# Reshaping an antibody against a bacterial ABM domain-containing protein

The starting design is an antibody Fv that sits across a largely helical face of its target, a bacterial ABM domain-containing protein.

Target: MIIVTGHAIARPDTEAKVEHLAVEHVLRSRAEPGCVSHEVSRDVLQPLRFVFVERWGDMATLQAHFRLEASRKFAHAIAGLCDASPQMAIYQADAIHTGG

Starting design: VH: QVQLVQSGAEVKKPGASVKVSCKGSGYTFALYYIHWVRQAPGQRLEWIGEIDSWDGETKYNQKFKGRVTLTVDISASTAYMELSSLRSEDTAVYYCARVSWWLADVFDIWGQGTLVTVSS VL: DVVMTQSPLSLPVTPGEPASISCRSSQSLVDDDGATFLNWYLQKPGQSPQLLIYGLSQRASGVPDRFSGSGSGTDFTLKISRVEAEDVGVYYCMQGYEEPYTFGQGTKVEIK

A model of the two together, with the target as the first chain:
Amino acid sequence: MIIVTGHAIARPDTEAKVEHLAVEHVLRSRAEPGCVSHEVSRDVLQPLRFVFVERWGDMATLQAHFRLEASRKFAHAIAGLCDASPQMAIYQADAIHTGG
Amino acid sequence: QVQLVQSGAEVKKPGASVKVSCKGSGYTFALYYIHWVRQAPGQRLEWIGEIDSWDGETKYNQKFKGRVTLTVDISASTAYMELSSLRSEDTAVYYCARVSWWLADVFDIWGQGTLVTVSS
Amino acid sequence: DVVMTQSPLSLPVTPGEPASISCRSSQSLVDDDGATFLNWYLQKPGQSPQLLIYGLSQRASGVPDRFSGSGSGTDFTLKISRVEAEDVGVYYCMQGYEEPYTFGQGTKVEIK
Repeated sequence: MIIVTGHAIARPDTEAKVEHLAVEHVLRSRAEPGCVSHEVSRDVLQPLRFVFVERWGDMATLQAHFRLEASRKFAHAIAGLCDASPQMAIYQADAIHTGG
Repeated sequence: QVQLVQSGAEVKKPGASVKVSCKGSGYTFALYYIHWVRQAPGQRLEWIGEIDSWDGETKYNQKFKGRVTLTVDISASTAYMELSSLRSEDTAVYYCARVSWWLADVFDIWGQGTLVTVSS
Repeated sequence: DVVMTQSPLSLPVTPGEPASISCRSSQSLVDDDGATFLNWYLQKPGQSPQLLIYGLSQRASGVPDRFSGSGSGTDFTLKISRVEAEDVGVYYCMQGYEEPYTFGQGTKVEIK
């Protein structure tokens, strides 16, 4: 299981556009082969901070996702709408079953 | 610290081949493309091509297609550029540069450069 | 291929004063979402190129805020608000819109 976390901090004047592009990206990504989940949320303590949490079956499907032109365009568009560069981290993880 | 370290300078005769190495350290090599760029004396920087370190898939500038081969050895975190049928016009400093999968045109870290001299 | 044209090719500067470098592309570098695929690099004397700015105006990590990028579809500018001695070197613009990626001729900035 591959987990991707990331965040983007919109400017007040770009907040609505960042949300729009993020929702489009999430919905598109959910339909891709190997996407287990893809979610975007706001940080309630920093409402301009959009937080991404993604789960991918393996690195090959994550690689395929990054190669899509739509993903590349999203990354560039979001960077232009934020003052600081968006952040991302990639983890290789196994679920620990909790019995619930 | 993130680094790309290239092999040393080379002197070649016309018609020979050269293979330049580029070793990455301080980061996950397989998450990045390696691009190759050269600069001949008095000339512009010139893009040669890219290789995806994950699966070895390549793209080449058409100017070099047929003479350049890009490869990777993931276990050694090393990319290679081989240029064949060398001519005097190929005398240049050759750079490798790192590009993330998610910002695919942004050369964020460069190797130190490798001077290749082609002389008769 | 997209042709990138820089001016001036040589820029003598006095420390503490502003500097401006122009770059022009033979076609638009802006996509349908408004992202601009124009990057700037600095090659200091005896060094390899280093990233300054990507995506028109985004400073790379560790790049001082005296550097700024701006422009429109085909006309781009790198500004240094107050030149420092460490800013000498050759500045290159690069388009990442379509392959082959192409660079400007370079602008040599030096202390006069």

Numbering is sequential along each chain. Antibody residues are marked heavy or light, and unmarked residues are the target's.

Heavy Asp52, Asp55 and Glu57 in CDR-H2 form salt bridges with Arg67. In CDR-H3, heavy Trp101 and Trp102 lie against Phe66, while heavy Asp105 hydrogen-bonds to His76. The light chain meets His76, Ala77 and the loop beyond. All structures and binding outcomes here are computed, not measured.

## 1. Light F37Y

Light Phe37, in CDR-L1, rests against His76. Is F37Y neutral for predicted binding?

Prediction: No, it is beneficial, and this variant becomes the current lead. Tyrosine keeps the His76 contact. Its hydroxyl may suit the polar surroundings, but no new contact explains the gain.

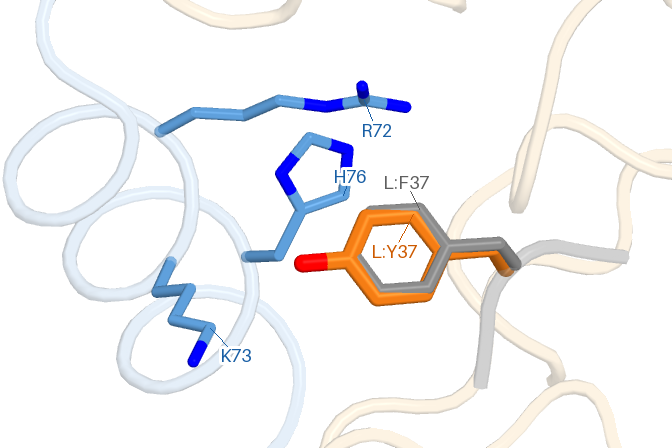
Light F37Y, with the old side chain gray, the new one orange, and target Arg72, Lys73 and His76 blue. The close-ups each come from a single predicted structure, whose polar contacts are dashed; the discussion ignores those that don't recur across predictions.

## 2. Light Q58M

Light Gln58, in CDR-L2, hydrogen-bonds to the backbone of Ala79 and Cys82. In what direction, if any, would Q58M move modelled binding?

Prediction: It stays about level, and the substitution is dropped. Methionine lies along Ala79 and Cys82 through Ser85, so broader packing may offset the lost hydrogen bonds.

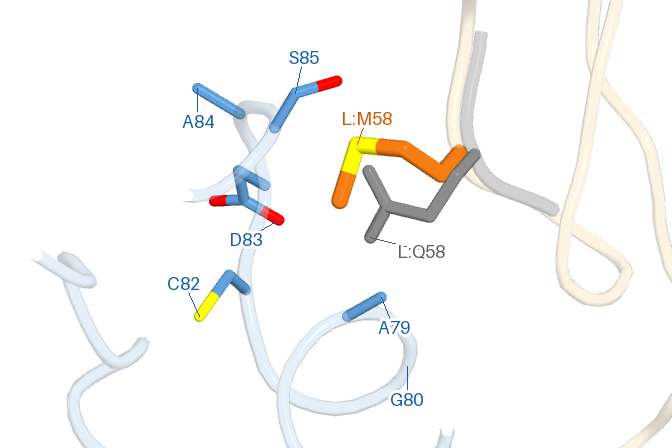
Light Q58M beside target Ala79, Gly80 and Cys82 through Ser85.

## 3. Light Y37A

Light Tyr37 leans on His76. Is the Y37A variant expected to keep, gain or lose binding?

Prediction: Likely to lose a great deal, so tyrosine stays. Alanine scarcely reaches His76, and heavy Leu103 loses Ala75 and His76. The ring probably supports packing by both chains.

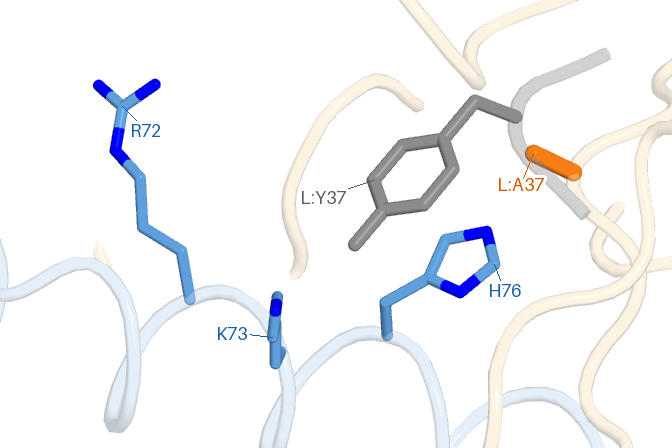
Light Y37A beside target Arg72, Lys73 and His76.

## 4. Heavy Y33G; light D31F, D32N, D33E

Heavy Tyr33, in CDR-H1, grazes Arg67. In CDR-L1, light Asp31 touches Lys73, light Asp32 pairs with its charge, and light Asp33 makes a backbone hydrogen bond with Lys17. Would one anticipate weaker binding from this variant than from the current lead?

Prediction: Yes, far weaker, and it is set aside. The variant cannot be placed reliably on the target, so its contacts are unknown. Removing the salt bridge may contribute.

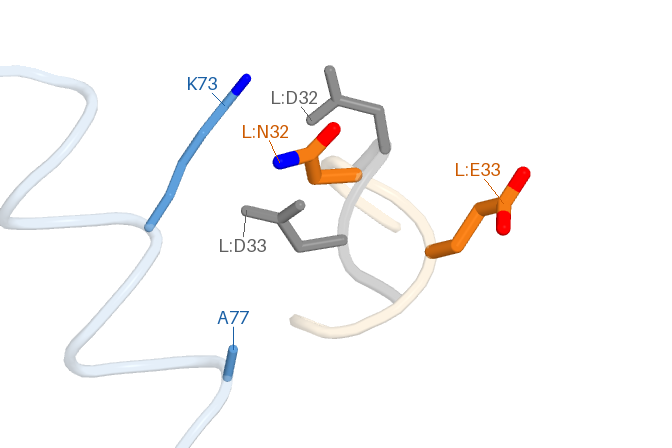
Light D33E and D32N, laid onto the earlier design's pose, near target Lys73 and Ala77.

## 5. Light D33Y

Light Asp33 offers only its backbone hydrogen bond with Lys17. Is D33Y neutral as far as computed binding goes?

Prediction: No, it helps, and this variant becomes the current lead. Tyrosine retains that bond and settles against Leu21, Lys73, Phe74 and Ala77, probably covering nonpolar surface that a short, charged aspartate cannot.

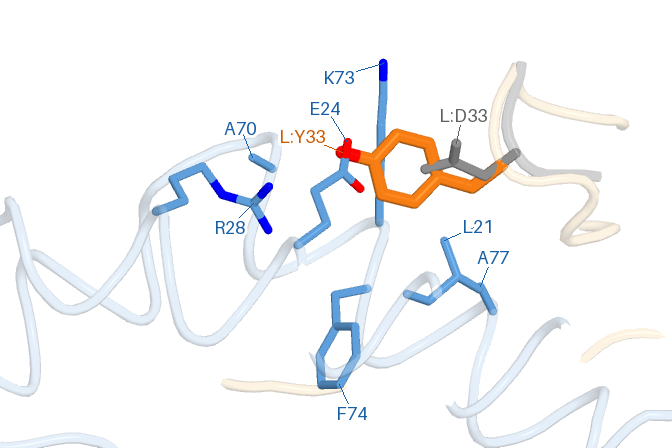
Light D33Y among target Leu21, Glu24, Arg28, Lys73, Phe74 and Ala77.

## 6. Heavy V106I

Heavy Val106, in CDR-H3, has no lasting target contact. Which way, if any, would V106I shift predicted binding?

Prediction: Neither way appreciably, so valine stays. Isoleucine brushes His76 and heavy Ala104 gains a backbone hydrogen bond to it, apparently too little to matter.

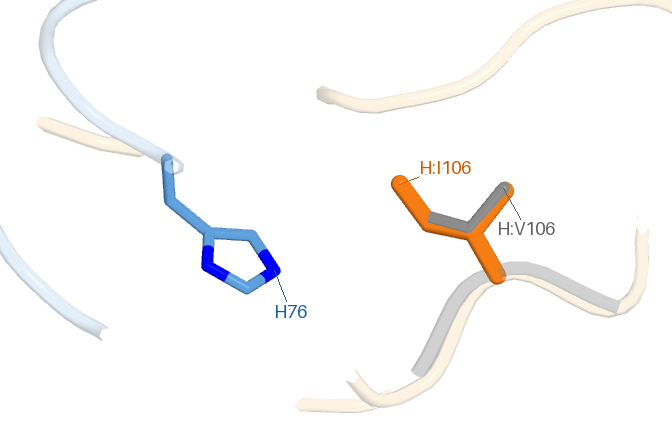
Heavy V106I near target His76.

## 7. Light R59Q

Light Arg59, in CDR-L2, just reaches Ser85. Should the R59Q variant be expected to keep, gain or lose binding?

Prediction: Likely to keep it, and the current lead stands. Glutamine makes no consistent contact, suggesting that this peripheral position contributes little.

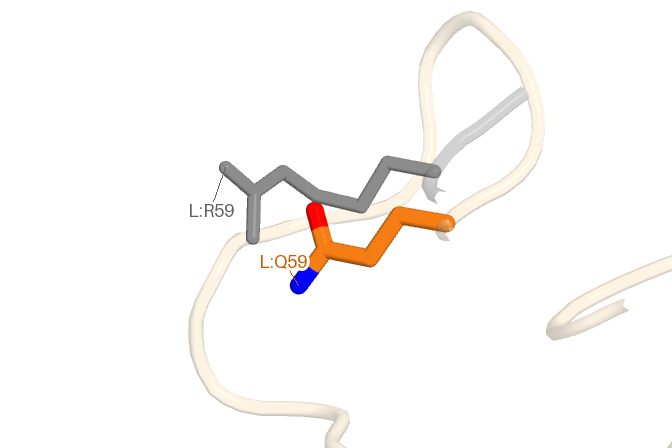
Light R59Q, with no target residue close enough to draw.

## 8. Heavy W54L; light A35T, Y37L, Y54W

Heavy Trp54, in CDR-H2, covers Met59 and Gln63. Light Ala35 touches His76 and Ala77, light Tyr37 touches His76, and light Tyr54, in the framework, hydrogen-bonds to Ser85. Would one anticipate this variant binding less well than the current lead?

Prediction: Yes, weaker binding is anticipated, and it is dropped. Heavy Leu54 keeps only Gln63, light Thr35 and Leu37 touch His76, and light Trp54 trades the Ser85 bond for Ala79 packing. Any of the lost contacts or rings could be responsible.

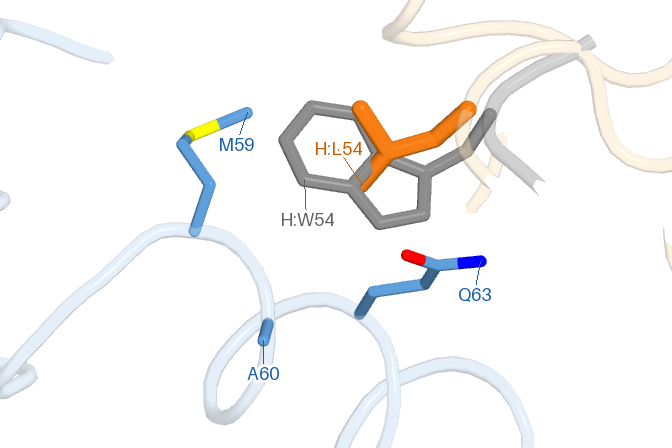
Heavy W54L beside target Met59, Ala60 and Gln63.

## 9. Light R59K

Light Arg59 still skims Ser85. Is R59K, which preserves the charge, neutral for modelled binding?

Prediction: Yes, about neutral, so arginine stays. Lysine, like glutamine, finds no stable partner, so charge seems unimportant here.

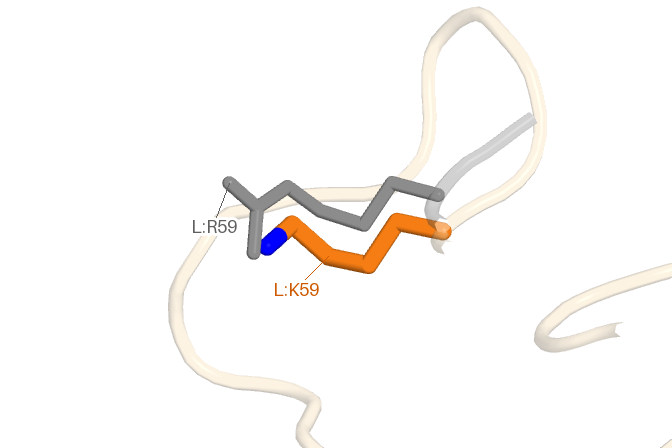
Light R59K, with no target residue near enough to show.

## 10. Light Y37F

Light Tyr37 sits against His76. In what direction, if any, would Y37F, restoring the starting residue, move predicted binding?

Prediction: Downward, so tyrosine stays. Phenylalanine still meets His76 and light Tyr33 gains a hydrogen bond to Glu24, but the heavy chain loses contacts with Met59, Gln63 and Arg67. The hydroxyl may act indirectly, through how the antibody sits.

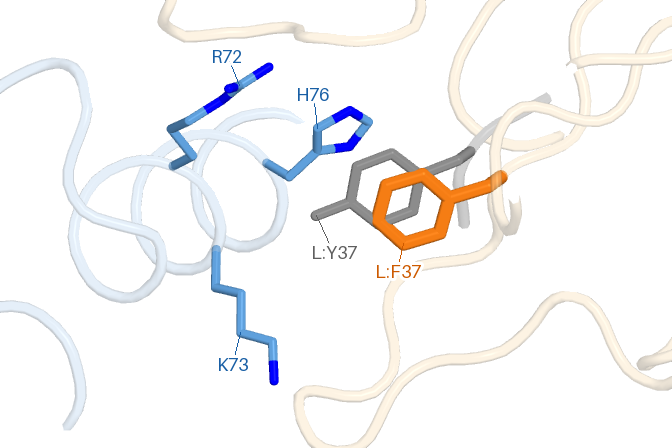
Light Y37F beside target Arg72, Lys73 and His76.

## 11. Heavy A30I, W54E, A104S; light Q58I

Heavy Ala30, in CDR-H1, has no regular contact, heavy Trp54 covers Met59 and Gln63, and heavy Ala104 touches Arg72. Light Gln58 bonds to the Ala79 and Cys82 backbone. Is this variant expected to keep, gain or lose binding?

Prediction: Likely to lose binding, so it is dropped. Heavy Ile30 remains unengaged, heavy Glu54 loses Met59, and heavy Ser104 only grazes Arg72 and His76. Light Ile58 touches Ala79 and Gly80 without hydrogen bonding, and light Tyr33 loses Lys17. Placing a charge beside nonpolar Met59 is one possible cost among several.

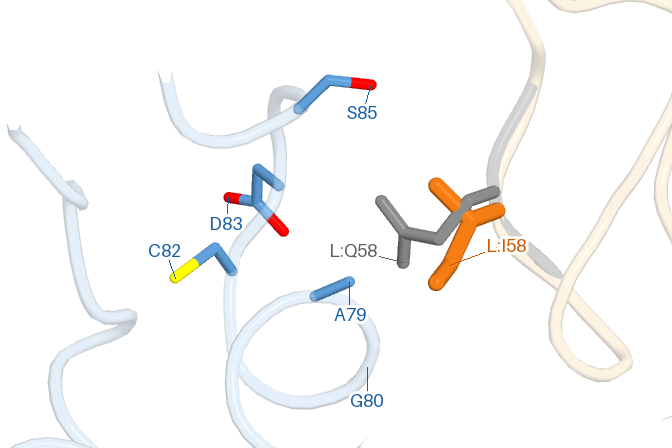
Light Q58I beside target Ala79, Gly80, Cys82, Asp83 and Ser85.

## 12. Heavy S53N

Heavy Ser53, in CDR-H2, makes no persistent contact. Would one anticipate S53N binding less well than the current lead?

Prediction: No, comparable binding is anticipated, and serine stays. Asparagine also leaves the target alone, which probably explains the tolerance.

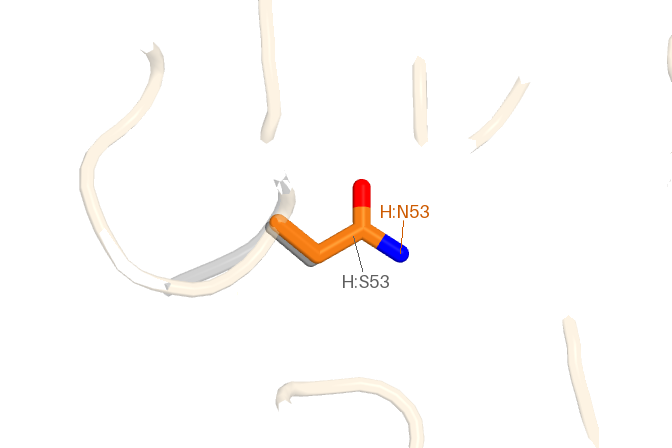
Heavy S53N, with no target residue close enough to draw.

## 13. Heavy W54F, V99A, L103Y; light Y37W

Heavy Trp54 covers Met59 and Gln63. In CDR-H3, heavy Val99 has no lasting contact, while heavy Leu103 meets Ala75 and His76. Light Tyr37 also meets His76. Are these substitutions together neutral for predicted binding?

Prediction: No, they are beneficial, and all four enter the current lead. Heavy Phe54 adds Ala60, heavy Ala99 stays unengaged, and heavy Tyr103 keeps leucine's partners. Light Trp37 spans Arg72, Lys73 and His76. Heavy Trp101 gains a backbone hydrogen bond with Arg72, and heavy Trp102 reaches Ile90. Better aromatic packing is plausible, though no single substitution can take the credit.

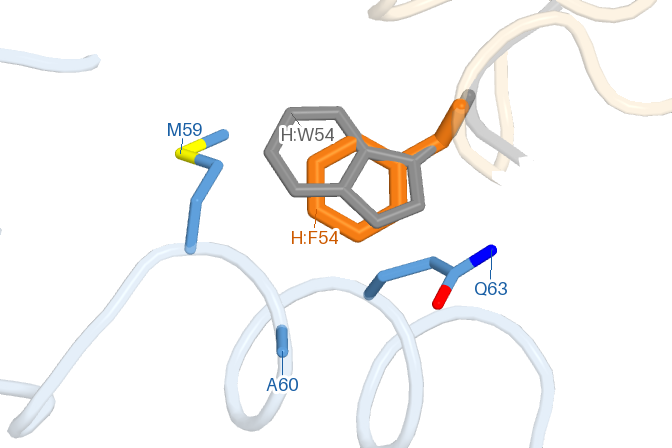
Heavy W54F beside target Met59, Ala60 and Gln63.

## 14. Heavy F54T; light D31W, D32Q, W37P

Heavy Phe54 covers Met59, Ala60 and Gln63. Light Asp31 and Asp32 engage Lys73, and light Trp37 spans Arg72, Lys73 and His76. Which way, if any, would these substitutions move computed binding?

Prediction: Downward, and the current lead stands. Heavy Thr54 keeps only Gln63, light Gln32 loses the salt bridge, and light Pro37 hardly reaches His76. Light Trp31 lies against Lys73 and His76, apparently without making up for these losses.

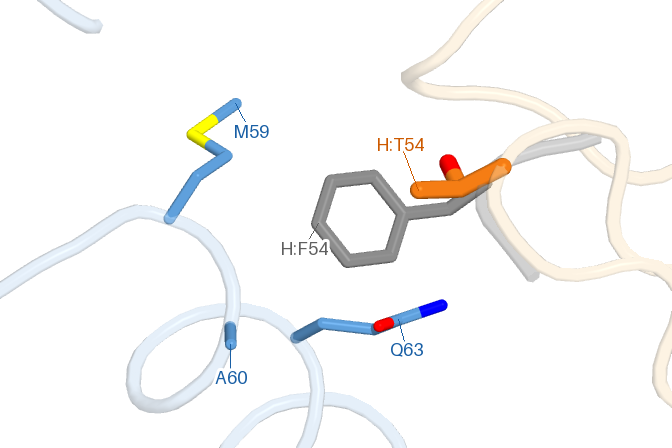
Heavy F54T beside target Met59, Ala60 and Gln63.

## 15. Light Y54F

Light Tyr54 hydrogen-bonds to Ser85. Is the Y54F variant expected to keep, gain or lose binding?

Prediction: Likely to keep it, and tyrosine stays. Lacking the hydroxyl, phenylalanine only brushes Ala79 and Ser85, so that bond appears dispensable.

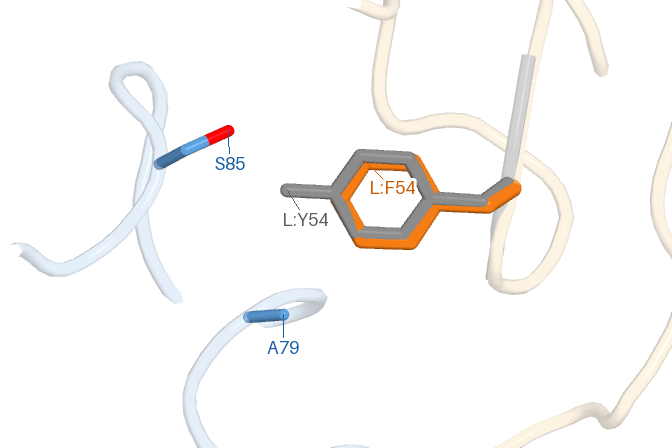
Light Y54F near target Ala79 and Ser85.

## 16. Heavy Y33H, D52L, D55K; light Y33E

Heavy Tyr33 hydrogen-bonds to Arg72, while heavy Asp52 and Asp55 each engage Gln63 and Arg67. Light Tyr33 bonds with Lys17 and Arg28 and covers Lys73, Phe74 and Ala77. Would one anticipate weaker binding from this variant?

Prediction: Yes, much weaker, so it is discarded. Heavy His33 only skims Arg67 and Arg72, heavy Leu52 touches Arg67 without pairing its charge, and heavy Lys55 disengages. Light Glu33 keeps Lys73 but sits near Glu24. Lost salt bridges, lost packing and repulsion between acids probably combine.

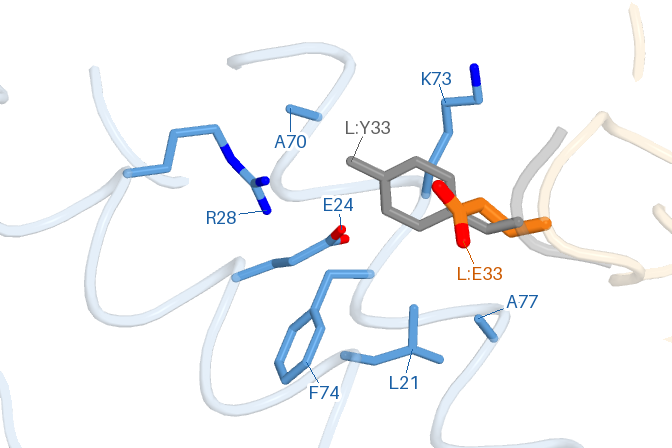
Light Y33E among target Leu21, Glu24, Arg28, Lys73, Phe74 and Ala77.

## 17. Heavy D52Y, E57Q, W101Q, D105Q

Heavy Asp52 and Glu57 pair with Arg67, and heavy Asp105 hydrogen-bonds to His76. Heavy Trp101 covers Met59, Gln63 and Phe66 and makes a backbone bond with Arg72. Is this variant neutral for predicted binding?

Prediction: No, it is strongly detrimental and is dropped. Heavy Tyr52 and Gln57 hydrogen-bond to Gln63 and Arg67 respectively, but both salt bridges vanish. Heavy Gln101 retains only Phe66, and heavy Gln105 merely grazes Arg72. Lost charge pairing and reduced nonpolar burial probably both count.

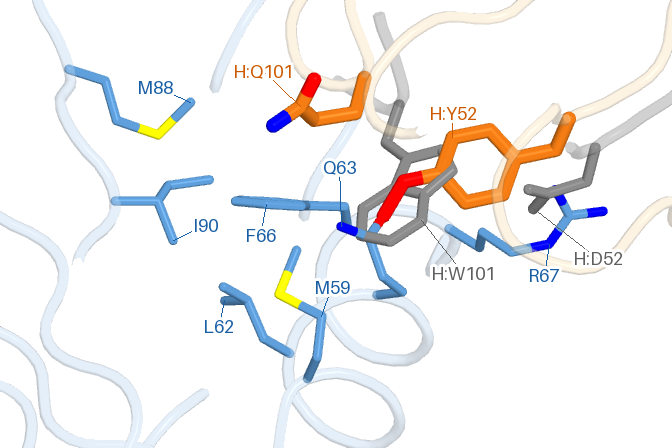
Heavy W101Q and D52Y near target Met59, Gln63, Phe66 and Arg67.

## What does this target want from a binder?

The best design is variant 13, predicted to bind far better than the start. It carries heavy W54F, V99A and L103Y with light D33Y and F37W.

Final design: VH: QVQLVQSGAEVKKPGASVKVSCKGSGYTFALYYIHWVRQAPGQRLEWIGEIDSFDGETKYNQKFKGRVTLTVDISASTAYMELSSLRSEDTAVYYCARASWWYADVFDIWGQGTLVTVSS VL: DVVMTQSPLSLPVTPGEPASISCRSSQSLVDDYGATWLNWYLQKPGQSPQLLIYGLSQRASGVPDRFSGSGSGTDFTLKISRVEAEDVGVYYCMQGYEEPYTFGQGTKVEIK

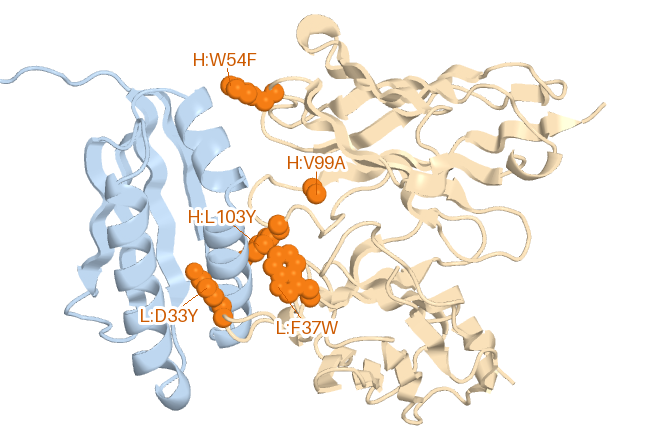
The final complex, target pale blue and antibody pale orange, with side chains that differ from the start as orange spheres.

The predictions most clearly favor aromatics in CDR-L1: tyrosine at light 33 against Lys73, Phe74 and Ala77, and tyrosine over phenylalanine or alanine at light 37 against His76. Light Trp37 also belongs to the best combination.

On the less direct evidence of grouped substitutions, they favor rings at heavy 54 and 101 over Met59 and Gln63, acids at heavy 52, 55 and 57 around Arg67, light Asp32 beside Lys73, and heavy Asp105 beside His76. Heavy Trp102 covers Phe66, Met88 and Ile90, though it is never varied.

The substitutions tried alone at heavy 53 and 106 and light 54, 58 and 59 make little difference. The predictions disfavor variants that replace interface rings with small or polar side chains, remove the acids facing Arg67, or put glutamate at light 33 near Glu24.